# Mutating a nanobody against a DUF4440 protein

The target was a DUF4440 domain-containing protein from Cytophagales.

Target sequence: MPTTATSIRDEIRRANDTFEASFARGDSAAIARLYTDGGVVLPTGMEPIQGTAGIQAFWQGAMEMGIKQVKLKTREVEELEDTAIELGNYTLFAGNGQQIDQGKYMVVWKEQGGHWKLHQDIWNTNIPAAS

Starting nanobody, numbered sequentially along the chain: QVQLAETGGGLVQPGGARTLSCAASESLQLIFKMGWYRQAPGKPRELVAEIDRYGRTNYGDSLKGRFTISRDNAANTVNLQMNNLAPEDTALYYCNAFKELFGLKKDYWGQGTQVTVSS

Predicted structure:
């Protein structure tokens, strides 16, 4: 019998559902609001991108390049007092449903304004470099 | 949608110098590399210079030494210093931005700025 009304894993799933839905409708502002005010994304081949405006521009750019769907699957969540660490897998799709990329991510979550938000977000692909 | 605005073109005398500037509508940090291409009438478009986000440069054949590309992250511009200009440098100069993200690749182009080297 479950004794917990809401777990951090459930809150993370809800936020990831919102991320997926927002991405599917092209709403980069909604995605950026899922991050803390000082949040950062750590893309391959780029310097860190910090802050709401930068993060919004980054995800807007990804959408404009042709990524239309994101699927996020949580593997593990570790809660450490005021912080949670999520390990998961992602898959990216084009508008025709073709898979563009798949890989893994780690997100450091922090609570802000009564909500758990993405604070540090790093990922890398499972697809070997073509070179 | 990256928009690129070229400035600095115009008429210049042989042996002269000119700086072209390209302003991007998106932070240069989001753009893998930027460059300048040129096209003279009746000729194909050719690479002049390019610079990636790490500052690494590449130049078209025979242009190294006369032309210098640089980036200004604060101004969000990429600049082309052209020295010792000759009539064969007369062309429409285009700014290019190349984005690569999640294995996707896309080029963006400005409308171009004319450089005319008169005799």
């Amino acid at each position: 019998m479950p004794t917990t009304a809401t777990s951090i894993r459930d809150e993370i799933r809800r936020a990831n559902d919102t991320f997926e839905a927002s991405f599917a409708r092209g709403d980069s502002a909604a995605i950026a609001r899922l991050y803390t005010d000082g949040g950062v994304v750590l893309p391959t081949g780029m310097e860190p991108i910090q802050g709401t405006a930068g993060i919004q521009a980054f995800w807007q750019g990804a959408m404009e390049m042709g990524i239309k769907q994101v699927k996020l699957k949580t593997r593990e969540v570790e809660e450490l007092e005021d912080t949670a660490i999520e390990l998961g897998n992602y898959t990216l799709f084009a508008g025709n449903g073709q898979q563009i990329d798949q890989g893994k991510y780690m997100v450091v979550w922090k609570e802000q304004g009564g909500h758990w938000k993405l604070h540090q977000d790093i990922w890398n692909t499972n697809i070997p470099a073509a070179s | 949608q990256v928009q690129l605005a070229e400035t600095g073109g115009g008429l210049v005398q042989p042996g002269g110098a000119r700086t072209l500037s390209c302003a991007a509508s998106e932070s240069l940090q989001l753009i893998f590399k930027m460059g300048w291409y040129r096209q003279a009438p009746g000729k194909p478009r050719e690479l002049v210079a390019e610079i990636d986000r790490y500052g690494r440069t590449n130049y078209g054949d025979s242009l190294k030494g006369r032309f210098t590309i640089s980036r200004d992250n604060a101004a969000n511009t990429v600049n082309l210093q052209m020295n010792n200009l000759a009539p064969e440098d007369t062309a429409l100069y285009y700014c290019n931005a190349f984005k690569e993200l999640f294995g996707l690749k896309k080029d963006y182009w400005g409308q171009g700025t004319q450089v005319t080297v008169s005799s």

All structures and binding effects described here were computed, and none was measured.

## Design 1: Gln29 to Ser and Thr57 to Ile

The starting nanobody served as the template, the best design so far and the one to which each new design was compared. Its Gln29, in CDR1, brushed target residues Met46 through Ile49, while Thr57, in CDR2, had no stable contact. Changing them to Ser and Ile brought a large predicted loss. The model could not place the nanobody with confidence, and such sparse original contacts do not explain why.

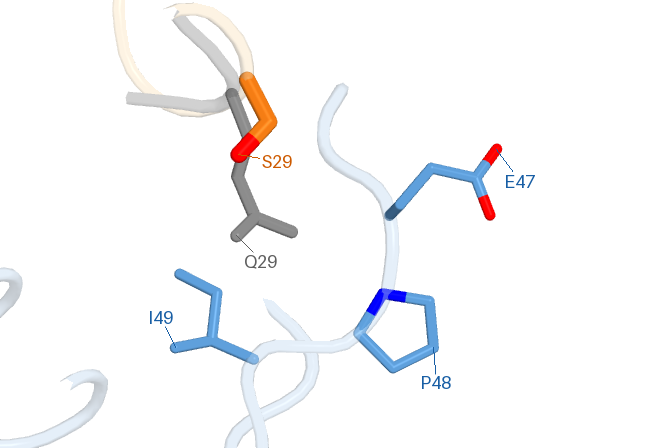
Gln29 to Ser, overlaid on the template's pose, with the old side chain in gray, the new one in orange and target Glu47, Pro48 and Ile49 in blue. Throughout, dashed lines are the polar contacts of just the one model drawn; only those that persist from model to model count as bonds in the text.

## Design 2: Leu101 to Trp and Phe102 to Asp

In CDR3, Leu101 rested on the target's helical Phe58, Ala62 and Met65, and Phe102 lay against target Phe58, Trp59, Ile67, Leu92 and Trp123. With Trp and Asp in their places, the nanobody was far less likely to bind, by the model, and had no reliable pose. Burying a charge among hydrophobic residues is costly, which makes Asp a suspect, although the bulk of Trp may also have mattered.

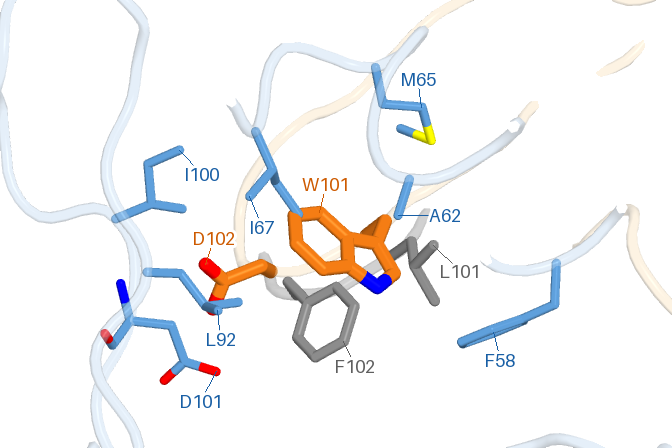
Leu101 to Trp and Phe102 to Asp, overlaid on the template's pose near target Phe58, Met65, Ile67 and Leu92.

## Design 3: Leu101 to Val and Phe102 to Val

The same two nanobody residues, which shared contact with target Phe58, both became Val. The predicted loss was large, and no dependable pose emerged. Val is hydrophobic but short, so the pair probably could not fill the space that Leu and Phe had occupied.

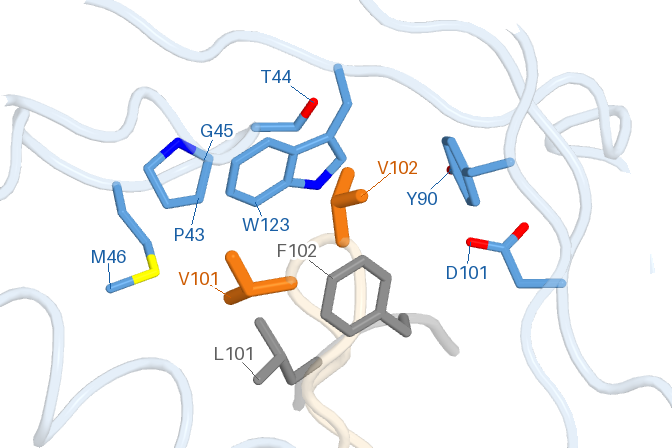
Leu101 to Val and Phe102 to Val, shown with target Met46, Tyr90, Asp101 and Trp123.

## Design 4: Leu101 to Ile and Phe102 to Leu

Leu101, on the target helix, became its isomer Ile, and Phe102, beside target Trp59 and Trp123, became Leu. Even these conservative mutations gave a large predicted loss and left the placement uncertain. Ile branches closer to the backbone and Leu lacks a flat ring, so shape may have mattered as well as hydrophobicity.

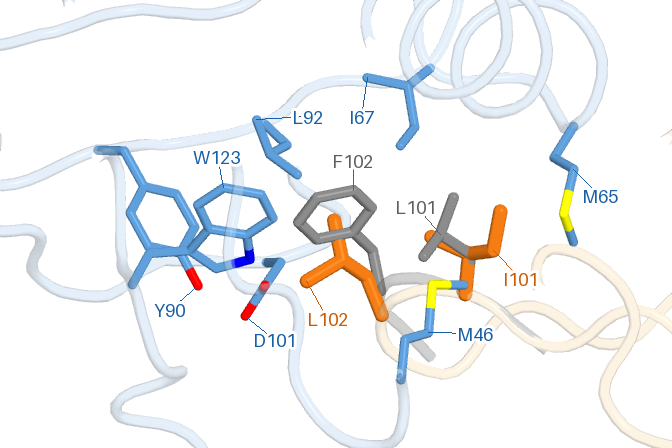
Leu101 to Ile and Phe102 to Leu, overlaid on the template's pose near target Met65, Ile67, Leu92 and Trp123.

## Design 5: Arg53 to Lys and Leu101 to Asn

Arg53, in CDR2, lay against the target's loop residues Gly45 and Met46 and hydrogen-bonded to the Gly45 backbone. It became Lys, while Leu101, on the target helix, became Asn. The result was a predicted loss.

Lys53 kept the hydrogen bond but not the packing, and the nanobody's Tyr54 lost its own bond to Gly45. Asn101 touched target Met46, Phe58 and Met65 but no longer Ala62. Reduced loop coverage and a polar amide on a nonpolar surface were both plausible costs.

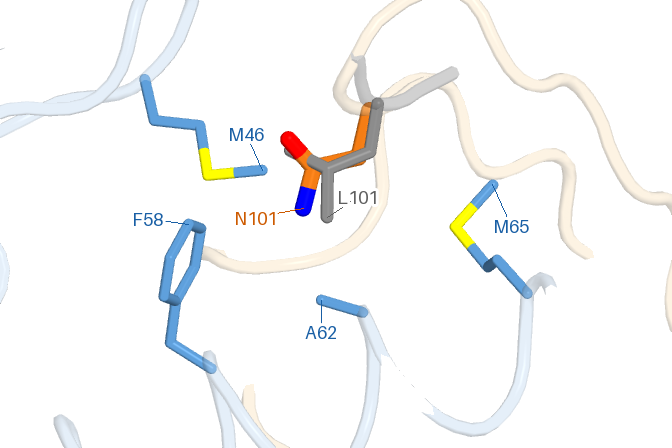
Leu101 to Asn beside target Met46, Phe58, Ala62 and Met65.

## Design 6: Gln29 to Met

Gln29, which only grazed the target loop from Met46 to Ile49, was changed to Met on its own. The model rated this design much less likely to bind and settled on no pose. The contacts offered no explanation for so large an effect.

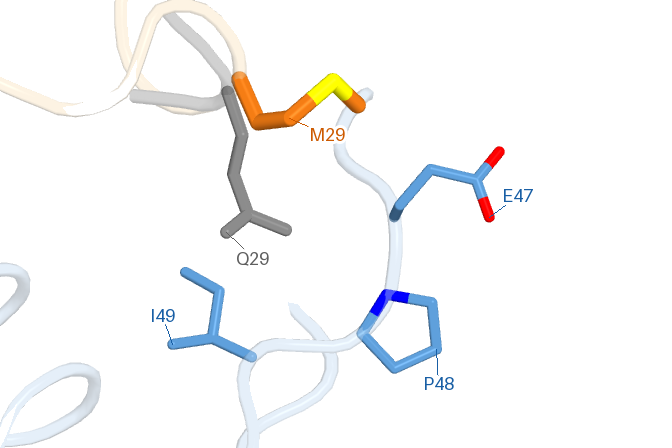
Gln29 to Met, overlaid on the template's pose beside target Glu47, Pro48 and Ile49.

## Design 7: Arg53 to Leu and Leu104 to Arg

Arg53, the partner of target Gly45 and Met46, became Leu. Leu104, in CDR3, had nestled against target Met65, Ile67 and Ile100, and became Arg. Together they produced a predicted loss.

Leu53 held on to Met46 but lost Gly45. Arg104 still touched Met65 and Ile100 and gained a hydrogen bond to the Met65 backbone, but it gave up Ile67. The new bond apparently did not repay the contacts lost at the two positions.

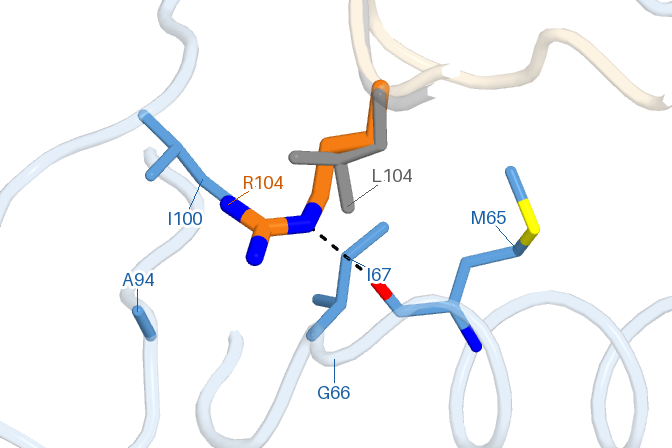
Leu104 to Arg near target Met65, Gly66, Ile67 and Ile100.

## Design 8: Leu101 to Ala and Phe102 to Tyr

Leu101, next to target Ala62 and Met65, was shortened to Ala, and Phe102, in its hydrophobic pocket, became Tyr. A large predicted loss followed, with no trustworthy pose. Ala removed most of a packing side chain, and Tyr may have brought a hydroxyl into an unsuitable spot, but this design could not separate the two effects.

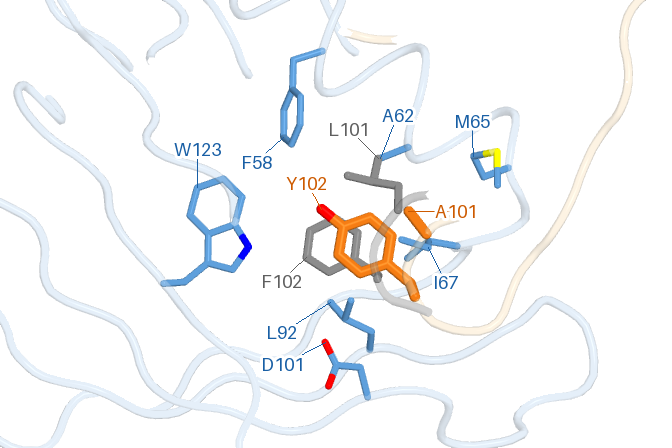
Leu101 to Ala and Phe102 to Tyr, shown with target Phe58, Met65, Leu92 and Trp123.

## Design 9: Leu30 to Asp

Leu30, in CDR1, sat against Ala57 and Phe58 of the target helix. With Asp there, the nanobody was much less likely to bind, by the model. Asp30 lost both contacts and only skimmed target Met46, while the nanobody's Tyr54 lost its hydrogen bond to target Gly45. A short, charged side chain was probably a poor cover for this nonpolar patch.

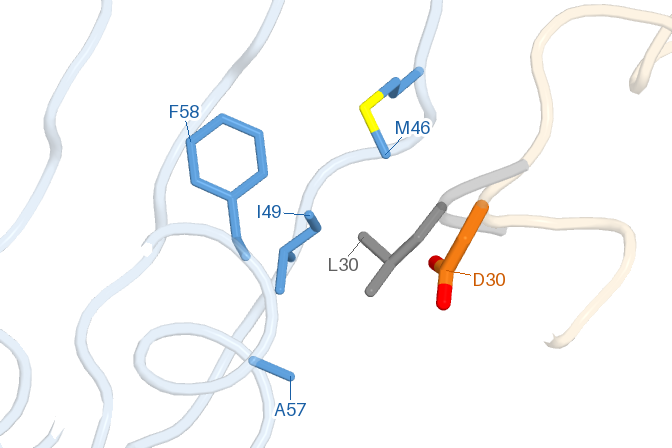
Leu30 to Asp near target Met46, Ile49, Ala57 and Phe58.

## Design 10: Leu101 to Ala

This time Leu101, which covered target Phe58, Ala62 and Met65, became Ala with no other mutation. The predicted loss was large, and the pose was again unresolved. A methyl group was presumably too small to cover the helix. Since Ala alone could do this much, design 8 said little about Tyr102.

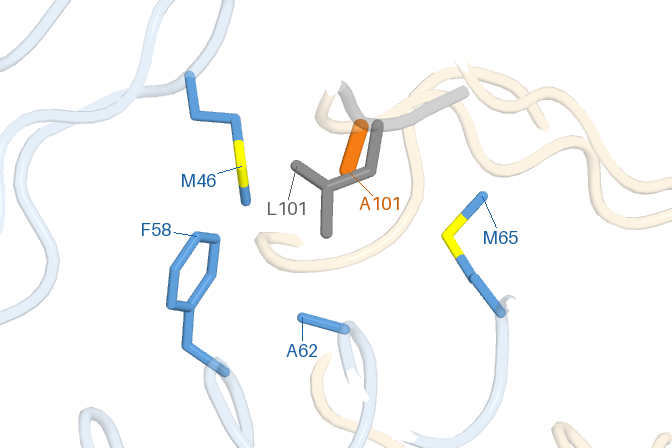
Leu101 to Ala beside target Met46, Phe58, Ala62 and Met65.

## Design 11: Phe32 to Tyr and Arg53 to Phe

Phe32, in CDR1, had no lasting target contact and became Tyr. Arg53, with its packing and hydrogen bond at the target's Gly45 loop, became Phe. The pair gave a predicted gain, and this design became the template.

Phe53 lay on both Gly45 and Met46, and Tyr32 lightly touched Gly45. The gain came although nanobody residues 53 and 54 both lost their hydrogen bonds to Gly45, and Phe102 lost contact with target Phe58. Glycine leaves the backbone exposed, so a flat ring may have fitted well there, though neither mutation could be credited alone.

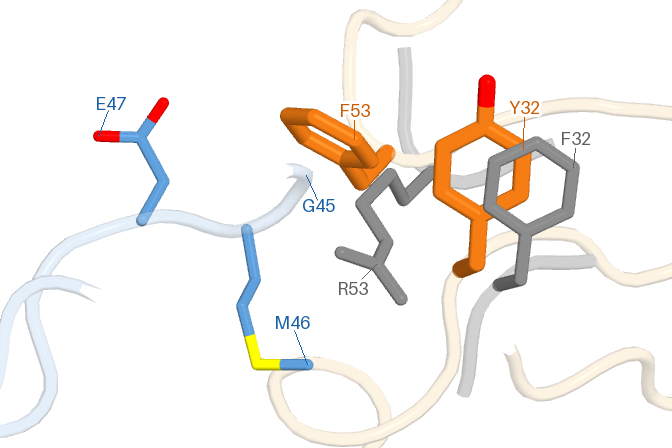
Phe32 to Tyr and Arg53 to Phe beside target Gly45, Met46 and Glu47.

## Design 12: Leu101 to Phe and Leu104 to Phe

Leu101 and Leu104 both touched target Met65, the first alongside Phe58 and Ala62, the second alongside Ile67 and Ile100. Turning both into Phe caused a large predicted loss against the new template, with no convincing pose. Two added rings around the same methionine may have crowded the site, or just one may have fitted badly.

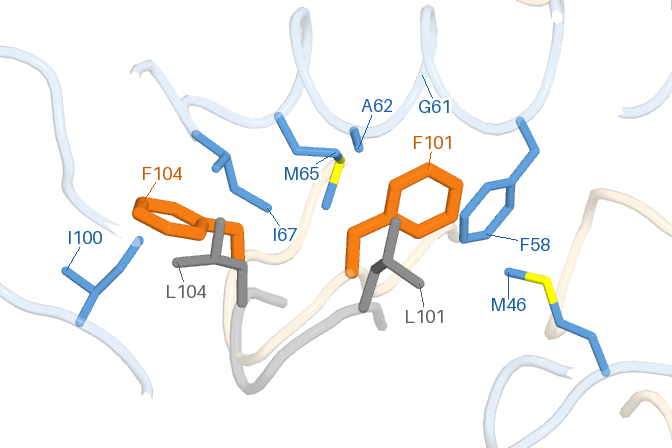
Leu101 to Phe and Leu104 to Phe, shown with target Phe58, Met65, Ile67 and Ile100.

## Design 13: Glu100 to Tyr and Gly103 to Gln

In CDR3, Glu100 made only glancing contact with target Met65, and Gly103 had no consistent partner. With Tyr and Gln at these positions, the nanobody was more likely to bind, by the model, and both mutations joined the template.

Tyr100 remained marginal, but Gln103 reached the target's strand residues Asp101 and Thr125 and the nearby Ile127. The nanobody's Phe102 also regained target Phe58. The extra surface covered by Gln103 was a likely contributor, although removing the charge of Glu100 could have helped too.

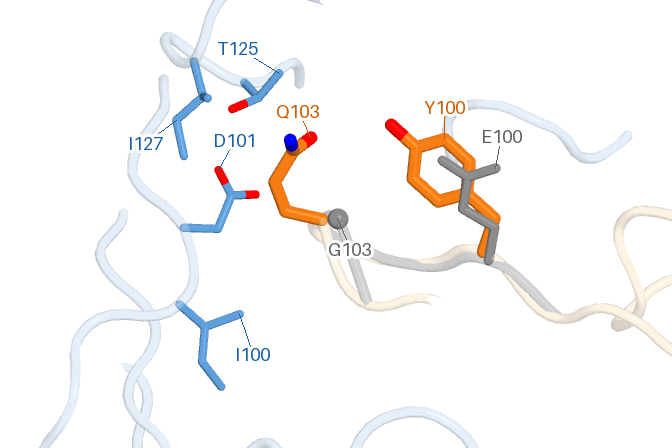
Glu100 to Tyr and Gly103 to Gln, shown with target Ile100, Asp101, Thr125 and Ile127.

## Design 14: Phe53 to Arg and Gln103 to Gly

Phe53, on target Gly45 and Met46, and Gln103, on target Asp101, Thr125 and Ile127, were returned to their starting identities. This reversal led to a predicted loss.

Arg53 recovered its backbone hydrogen bond, but Gly103 touched nothing steadily. Elsewhere in the nanobody, Tyr32 slipped off target Gly45 and Phe102 off target Tyr90. Because Tyr32 and Tyr100 were still present, the result suggested that at least one of Phe53 and Gln103 had been contributing.

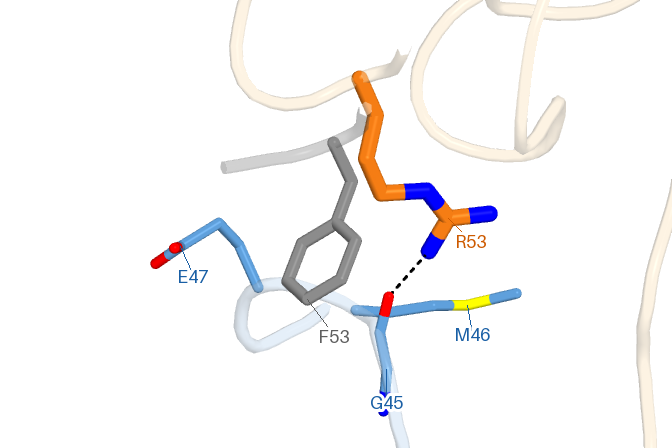
Phe53 to Arg beside target Gly45, Met46 and Glu47.

## Design 15: Leu101 to Phe

Leu101, still against target Phe58, Ala62 and Met65, became Phe while Leu104 was left in place. The model returned a predicted gain, making this the new template.

Phe101 kept all three contacts and added target Met46 and Gly61, spanning loop and helix. The nanobody's Leu104 also picked up target Gly66, and its Lys106 reached target Met65. The broader ring probably filled this surface more fully. In hindsight, Phe104 or the pairing of rings was the likelier problem in design 12, though the template had changed since.

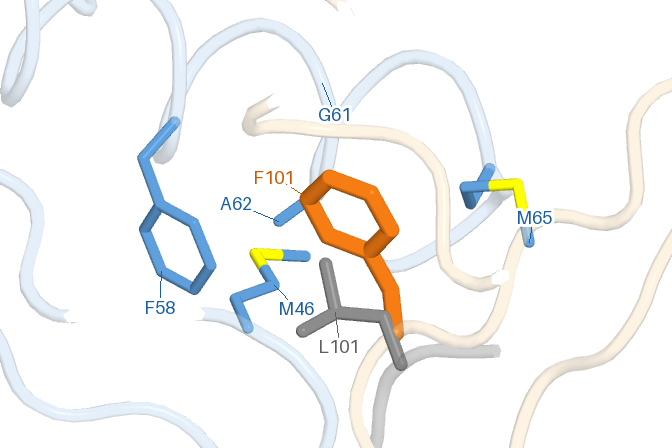
Leu101 to Phe among target Met46, Phe58, Gly61, Ala62 and Met65.

## Design 16: Gln29 to Met and Lys105 to Arg

Gln29 skimmed target Met46, Pro48 and Ile49, and Lys105, in CDR3, skimmed target Met65. Replacing them with Met and Arg left predicted binding about unchanged, so the template stayed. Both new residues made the same faint contacts as the old. Met29 had been very costly in design 6, and perhaps the better-packed interface now tolerated it, but the contacts did not settle this.

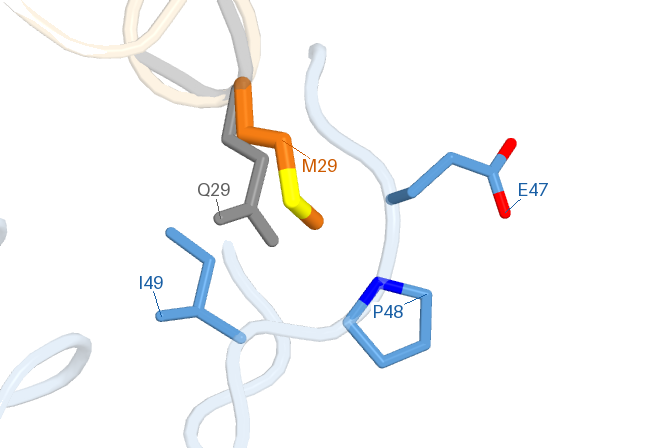
Gln29 to Met beside target Glu47, Pro48 and Ile49.

## Design 17: Tyr32 to Phe

Tyr32, by now resting on target Gly45, was changed back to Phe. The nanobody was about as likely to bind as before, by the model, and the template kept Tyr. Phe32 made the same contact, so the hydroxyl seemed dispensable. This pointed indirectly to Phe53 as the more useful mutation in design 11.

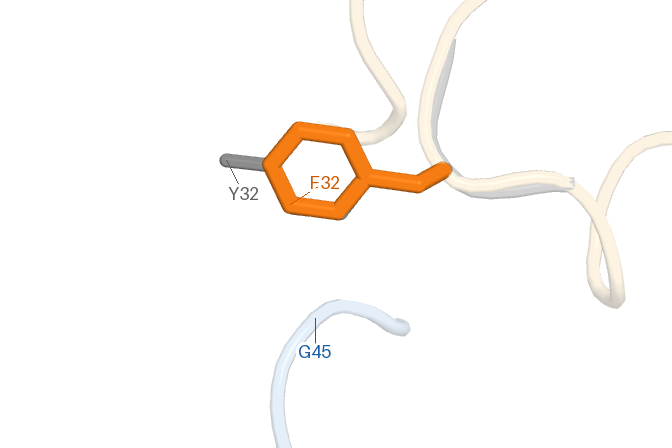
Tyr32 to Phe beside target Gly45.

## The resulting nanobody

Design 15 was the best overall, with a confidently modelled interface and a large predicted gain over the start. It carried Phe32 to Tyr, Arg53 to Phe, Glu100 to Tyr, Leu101 to Phe and Gly103 to Gln.

Final sequence: QVQLAETGGGLVQPGGARTLSCAASESLQLIYKMGWYRQAPGKPRELVAEIDFYGRTNYGDSLKGRFTISRDNAANTVNLQMNNLAPEDTALYYCNAFKYFFQLKKDYWGQGTQVTVSS

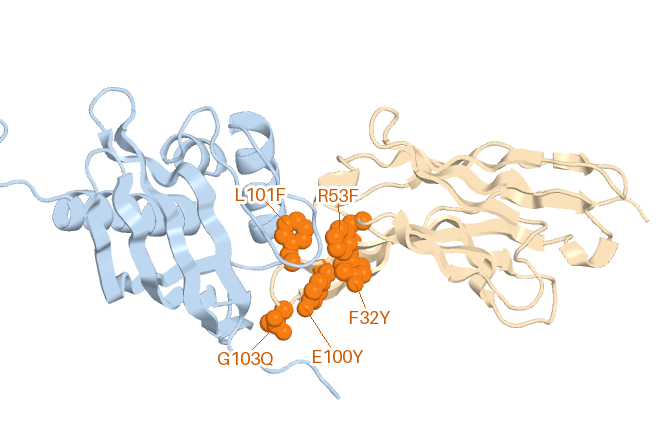
The final complex, with the target in pale blue, the nanobody in pale orange and the side chains that differ from the start as orange spheres.

## What this target wants from a binder

The predictions favored a hydrophobic, closely fitted CDR3. Phe at nanobody position 101 covered the target helix from Phe58 to Met65 and reached Met46. Phe102 occupied the pocket formed by target Phe58, Trp59, Ile67, Tyr90, Leu92 and Trp123, and Leu104 covered target Met65, Gly66, Ile67 and Ile100. Every design that replaced Phe102 or Leu104 showed a predicted loss, though always with a second mutation present.

Around that core, the model favored Leu30 on target Ala57 and Phe58, and designs with Phe53 on target Gly45 and Met46 and with Gln103 extending toward target Asp101 and Ile127. Either Phe or Tyr served at nanobody position 32.

The predictions argued against shrinking nanobody residue 101, putting charged or polar groups on the nonpolar patches, enlarging residues 101 and 104 together, and trading packing for a backbone hydrogen bond. They also called for care at lightly touching positions such as the nanobody's Gln29, where the computed effect of a mutation depended on the rest of the design.